# Nanobody substitutions at a helical surface of the toxin RelE

The nanobody covers a largely helical surface of the addiction module toxin RelE from Micrococcales, where acidic side chains lie beside aromatic and aliphatic ones. All structures and outcomes described here come from computed predictions of the interface, not from measurements of binding.

Target sequence: MKPLDFSPLADEKWAYIVEHDRKLAEAIDPVFDRIESGALPGQMFDNHARFTTVRVHGRDEICAVVWEVKDDHLYVVYVGRSPVS

Starting nanobody: QVQLVESGGGSVQAGGSLRLSCAASGTVSLIEILGWFRQAPGKEREGVAALATSDGTTYYADSVKGRFTVSLDNAKNTVYLQMNSLKPEDTALYYCAARNIFPPENPVNFSARYWGQGTQVTVSA

Here is the predicted structure of the unmutated complex.
Amino acid sequence: MKPLDFSPLADEKWAYIVEHDRKLAEAIDPVFDRIESGALPGQMFDNHARFTTVRVHGRDEICAVVWEVKDDHLYVVYVGRSPVS
Amino acid sequence: QVQLVESGGGSVQAGGSLRLSCAASGTVSLIEILGWFRQAPGKEREGVAALATSDGTTYYADSVKGRFTVSLDNAKNTVYLQMNSLKPEDTALYYCAARNIFPPENPVNFSARYWGQGTQVTVSA
């Protein structure tokens, strides 16, 4: 099992979400667990990155989590509003 | 980002006591659960004790109830584990751990986001 780590940008966005949007934080938090455990392989994006989308029930906006698979860890590089529709 | 640094480990004879400390720094105000885990050689890491930051509610593994006490000093952002009546079976590497969102189930054994490097506790017969 590879530990999950966050880029400085992703960490800042995650802290903001936790502080300001509780329902979104609660939707994203278990996604990190599933990525770390290997239960969520994600979709391939640009050869070296994987992603998944997340939404809060009843909201239109879609958020994404993007991560890279490194030799000894998983590296979250983006958390936030999905750039794809 | 939260950083966790443990201290207070050491060697003690069975029946003795130790107090572990965990200093937390960074975005500590965003942490809803703090706790202690341990890993003995050849065993899986297990939750020992946890504390909810909202109201101070504490949770303990059955194997340590009545012997261990977890507490929080908010002024110093430091979590303590007071370990009394120690047994050889308590020998392990002890880790401080934290998570932003209080878990929906099993607070003692929560899935942590932040880990310390660990401090060794050795209990001799």
């Amino acid at each position: 099992m590879k530990p999950l780590d966050f880029s400085p940008l992703a960490d800042e966005k995650w802290a903001y979400i936790v502080e300001h949007d509780r329902k979104l934080a609660e939707a994203i938090d278990p996604v990190f667990d599933r990525i770390e455990s290997g239960a969520l392989p994600g979709q391939m994006f640009d050869n070296h990155a994987r992603f998944t989308t997340v939404r809060v029930h009843g909201r239109d906006e879609i958020c994404a989590v993007v991560w890279e698979v490194k030799d000894d860890h998983l590296y979250v590089v983006y958390v936030g509003r999905s750039p794809v529709s | 980002q939260v950083q966790l640094v443990e201290s207070g480990g050491g060697s003690v004879q069975a029946g003795g006591s130790l107090r572990l400390s965990c200093a937390a720094s960074g975005t500590v105000s965003l942490i809803e659960i703090l706790g202690w885990f341990r890993q003995a050689p050849g065993k899986e890491r297990e939750g020992v004790a946890a504390l909810a930051t909202s109201d101070g509610t504490t949770y303990y593994a059955d194997s340590v109830k009545g012997r261990f006490t977890v507490s929080l000093d908010n002024a110093k952002n430091t979590v303590y584990l007071q370990m009394n009546s120690l047994k050889p079976e308590d020998t392990a590497l002890y880790y401080c751990a934290a998570r932003n969102i209080f878990p929906p189930e099993n607070p003692v054994n929560f899935s942590a986001r932040y880990w310390g490097q660990g401090t060794q506790v050795t209990v001799s017969a």

Numbering is sequential along each chain and follows no antibody scheme. Initially, binder Arg99, Asn100, Ile101 and Arg113 in CDR3 engage the target between Trp14 and Asp33. In CDR1, Leu30 rests on target Ala15, Val18 and Glu19, and Glu32 pairs with target Arg22. Framework Gln1 meets target Asp11. Each candidate is made from, and compared with, the baseline, meaning the best design so far.

## F102L

Binder Phe102, in CDR3, has no persistent contact with the target. Its replacement by leucine is disfavored by the calculation. No reliable complex emerges, perhaps because the ring supports the loop's shape.

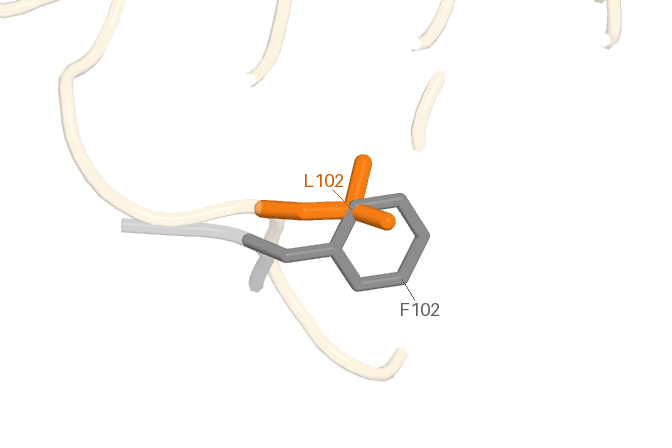
F102L, with the old side chain gray and the new one orange; target residues, blue in other close-ups, are too distant to be drawn. In every panel, a dashed line is a polar contact in that particular model; the text follows the consensus of the predictions, so the two can differ.

## P103K/Y114N

In CDR3, Pro103 lacks a steady partner and Tyr114 only grazes target Asp11. The pair of substitutions is predicted to be very harmful. The binder cannot be placed with confidence, which these sparse contacts do not explain.

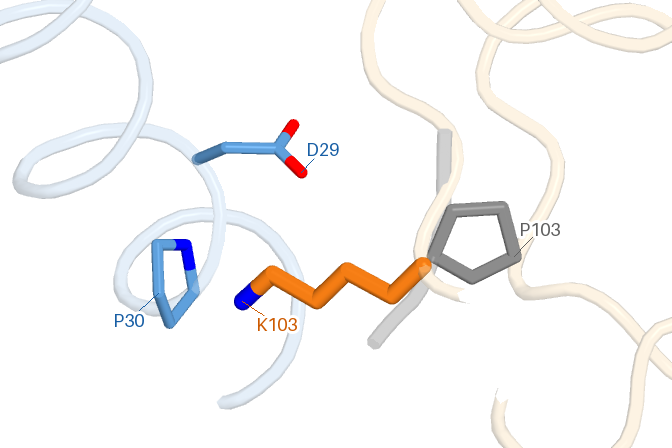
P103K with target Asp29 and Pro30.

## N100G/I101M

Binder Asn100 hydrogen-bonds to target Trp14 and lies against Val18, while binder Ile101 rests on target Arg22 and Asp29. The calculation strongly disfavors this candidate and finds no dependable pose. Glycine may loosen the loop and methionine may fit poorly, but their effects cannot be separated.

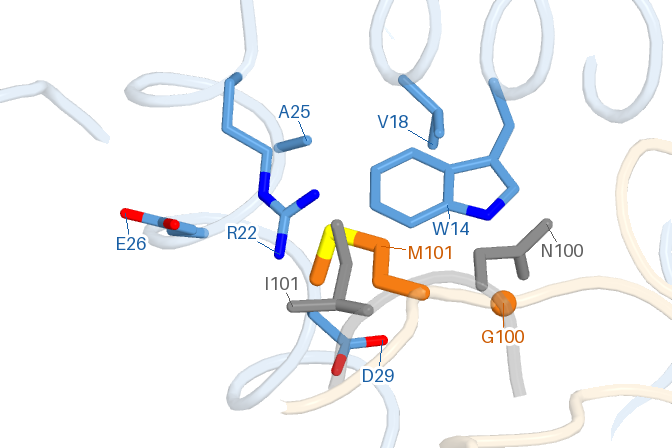
N100G/I101M with target Trp14, Val18, Arg22, Ala25, Glu26 and Asp29.

## R113T/Y114Q

Binder Arg113 forms salt bridges with target Asp29 and Asp33, hydrogen-bonds to the Asp29 backbone and leans on Phe32. Binder Tyr114 brushes target Asp11. Changing both is predicted to do great harm. The binding mode becomes uncertain, plausibly because threonine lacks arginine's reach and charge, although glutamine may contribute.

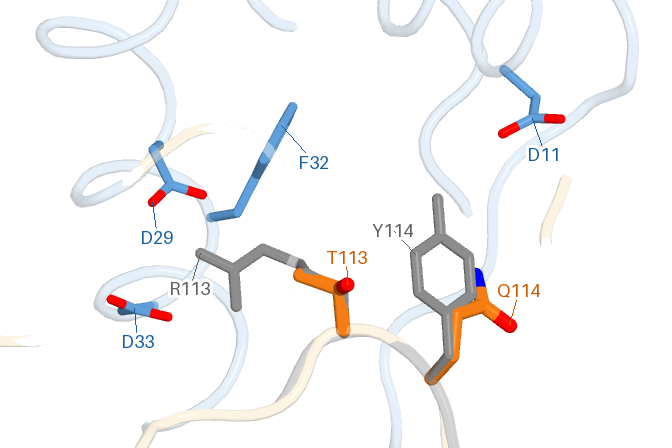
R113T/Y114Q laid onto the baseline pose, with target Asp11, Asp29, Phe32 and Asp33.

## R99S

Binder Arg99 also forms salt bridges with target Asp29 and Asp33. Serine here is heavily disfavored. No convincing complex remains, suggesting that these carboxylates, one helical turn apart, need a long, positively charged partner.

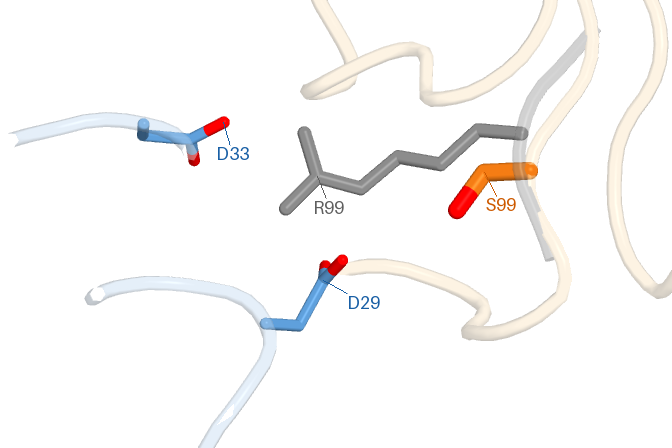
R99S with target Asp29 and Asp33.

## N100V/R113K

Binder Asn100 contacts target Trp14 and Val18, and binder Arg113 contacts target Asp29, Phe32 and Asp33. The combination is predicted to be very harmful, leaving no trustworthy pose. Valine has no side-chain hydrogen-bonding group, and lysine keeps the charge without the broad guanidinium group. Either loss could be responsible.

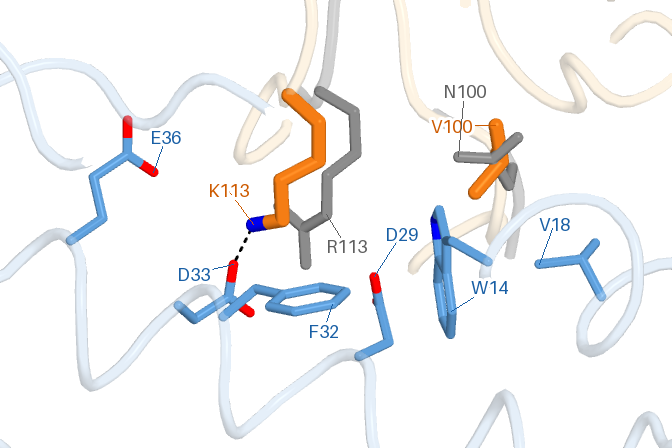
N100V/R113K with target Trp14, Val18, Asp29, Phe32, Asp33 and Glu36.

## P103K/S111G

Binder Pro103 makes no lasting contact, and Ser111, also in CDR3, lightly touches target Asp33. This candidate is favored by the calculation and becomes the baseline. Lys103 skims target Asp29 and Pro30, while Gly111 stays marginally in touch with Asp33. Extra positive charge may suit the acidic patch, and glycine may ease the loop's backbone into position.

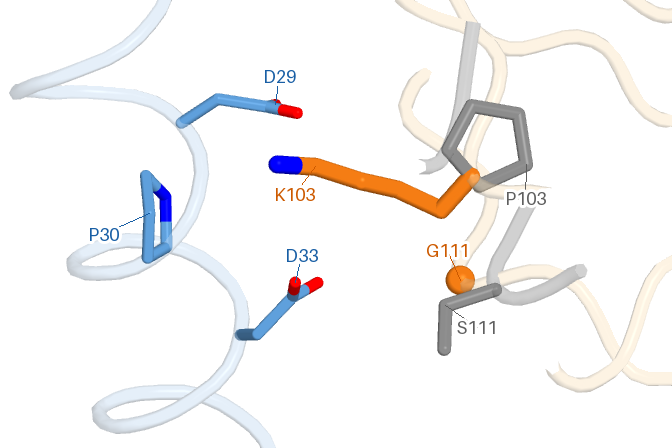
P103K/S111G with target Asp29, Pro30 and Asp33.

## R99N

In the new baseline, binder Arg99 still bridges target Asp29 and Asp33. Asparagine is predicted to be highly harmful, and the binder finds no clear placement. As with serine, a short, neutral side chain appears unable to replace the salt bridges.

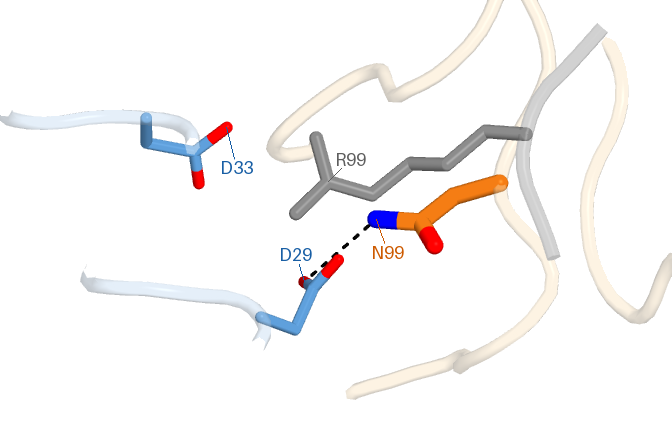
R99N with target Asp29 and Asp33.

## Y114N

Binder Tyr114 now hydrogen-bonds to target Asp11. The substitution is predicted to be helpful and is carried forward. Asn114 keeps that bond, and the framework gains contacts: Glu44 hydrogen-bonds to the backbone of target Met1, while Arg45 and Trp115 settle against target Pro3. Binder Asn100 loses its packing against target Trp14. The smaller residue may let the framework approach the target's N-terminus.

This baseline differs from the strongly disfavored P103K/Y114N candidate only by S111G, so Gly111 appears important to this combination.

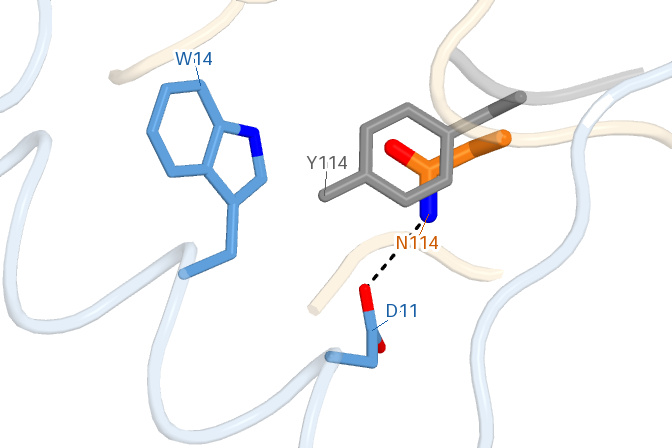
Y114N with target Asp11 and Trp14.

## I101V

Binder Ile101 lies across target Arg22, Ala25, Glu26 and Asp29. Shortening it to valine is strongly disfavored. Val101 touches Trp14 and keeps only Asp29 among the former partners, so isoleucine's extra carbon probably helps it span this stretch of helix.

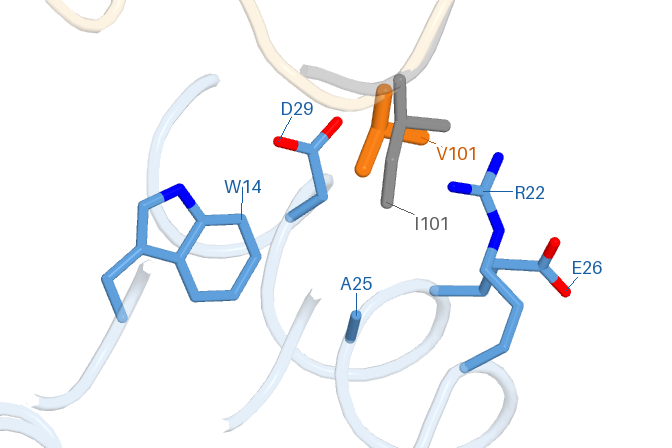
I101V with target Trp14, Arg22, Ala25, Glu26 and Asp29.

## I33N/S54G

Neither binder Ile33 in CDR1 nor Ser54 in CDR2 contacts the target steadily. The calculation favors the pair, and both substitutions join the baseline. The new residues also lack steady partners, so contacts do not explain the gain. An indirect effect of either on loop shape is possible.

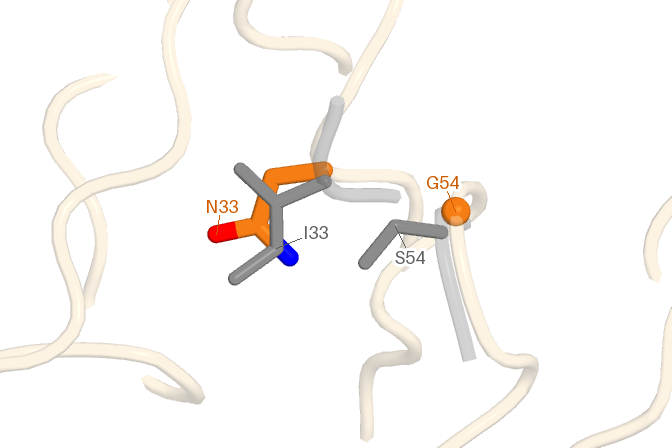
I33N/S54G, with no target residue near enough to be drawn.

## N100V/G111N

Binder Asn100 retains its bond to target Trp14 and its contact with Val18, while binder Gly111 just reaches target Asp33 and Glu36. The predicted effect is very harmful, with no well-defined complex. Losing either the amide's hydrogen bond or glycine's backbone freedom could account for this.

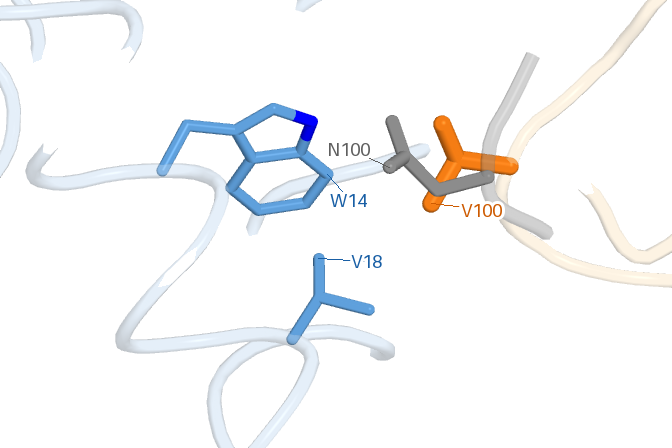
N100V with target Trp14 and Val18.

## G111D/N114G

Binder Gly111 borders target Asp33 and Glu36, and binder Asn114 hydrogen-bonds to target Asp11. This candidate is disfavored by a wide margin, and its pose is unresolved. Aspartate may be repelled by the neighboring carboxylates, while glycine at 114 offers Asp11 no side chain.

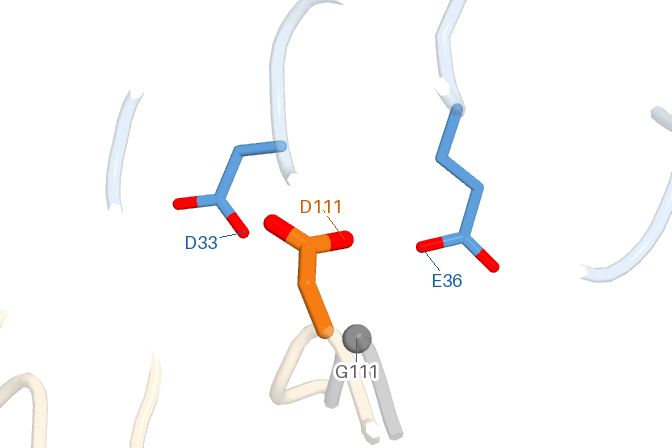
G111D with target Asp33 and Glu36.

## R113Y/N114Y

Binder Arg113 now rests on target Phe6 as well as Phe32 while bridging Asp29 and Asp33. Binder Asn114 bonds to target Asp11. The two tyrosines are predicted to be very harmful.

Tyr113 contacts target Leu4, Phe6 and Phe32 and hydrogen-bonds to Asp29, and Tyr114 keeps the Asp11 bond. However, the salt bridges from 113 vanish and the pose shifts. Binder Gln1, Glu44 and Arg45 lose their contacts with target Glu12, Met1 and Pro3, respectively. Aromatic packing seemingly cannot offset these losses, though the bulk restored at 114 may share responsibility.

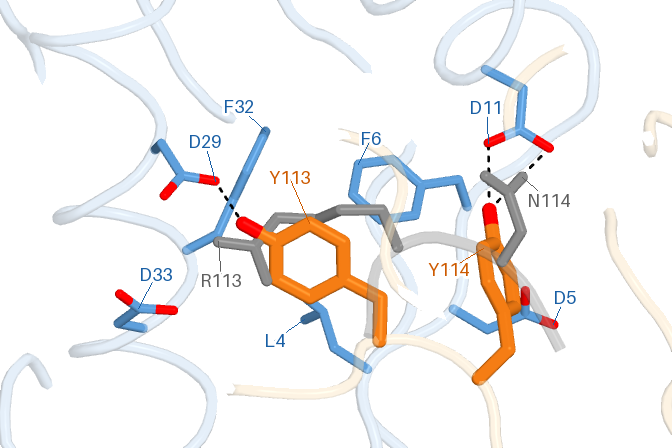
R113Y/N114Y with target Leu4, Phe6, Asp11, Asp29, Phe32 and Asp33.

## N100I

This substitution alters only binder Asn100, the partner of target Trp14 and Val18. The calculation strongly disfavors isoleucine and yields no reliable arrangement. Despite its hydrophobic neighbors, the position seems to need a small hydrogen-bonding group, consistent with the glycine and valine candidates.

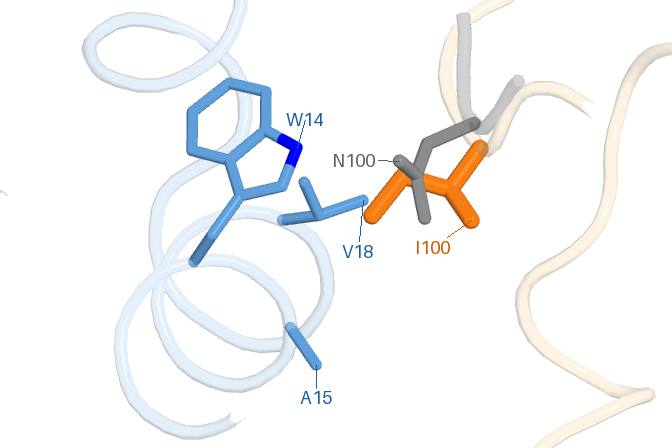
N100I with target Trp14, Ala15 and Val18.

## R113F

Binder Arg113 touches target Phe6 and Phe32 and pairs with Asp29 and Asp33. Phenylalanine alone is predicted to be severely harmful, and no pose is secure. A ring might suit the aromatic neighbors, but it supplies neither charge nor hydrogen bonds for the aspartates.

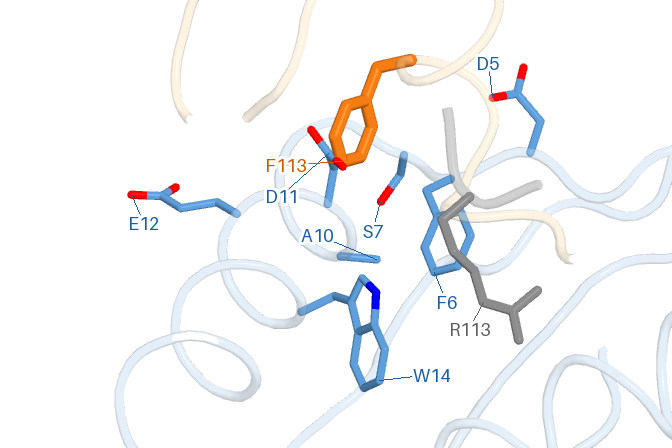
R113F laid onto the baseline pose, with target residues including Phe6, Asp11 and Trp14.

## The final design and what RelE asks of a binder

The best design carries I33N/S54G/P103K/S111G/Y114N. The calculation favors it greatly over the start, and its interface is predicted with confidence. In this model, binder Lys103 forms a salt bridge with target Asp33, and binder Trp115 hydrogen-bonds to the backbone of target Leu4.

Final sequence: QVQLVESGGGSVQAGGSLRLSCAASGTVSLIENLGWFRQAPGKEREGVAALATGDGTTYYADSVKGRFTVSLDNAKNTVYLQMNSLKPEDTALYYCAARNIFKPENPVNFGARNWGQGTQVTVSA

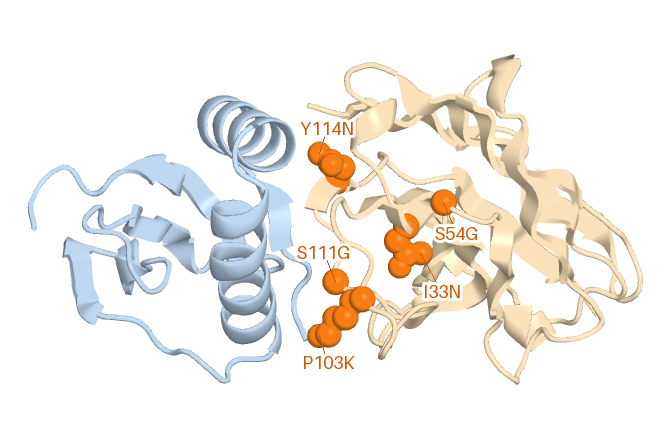
The final complex, with the target pale blue, the binder pale orange and the side chains that differ from the start as orange spheres.

The predictions favor arginines at binder positions 99 and 113 facing target Asp29 and Asp33, with Arg113 also lying against Phe6 and Phe32. They favor asparagine at 100 to hydrogen-bond with target Trp14, and isoleucine at 101 to cover the helix from Arg22 to Asp29. Around this core, they prefer Lys103 together with Gly111 and, in that setting, a compact Asn114 that holds target Asp11 while the framework meets the N-terminus. Asn33 and Gly54 in the binder are favored as a pair, for unclear reasons. Binder Leu30 and Glu32 supply packing and a salt bridge, but alternatives there are untested.

The predictions argue against neutral replacements for either arginine, branched hydrophobic residues at 100, a shorter side chain at 101 and leucine in place of Phe102. Less certainly, they also argue against negative charge at 111, beside the target's acidic patch.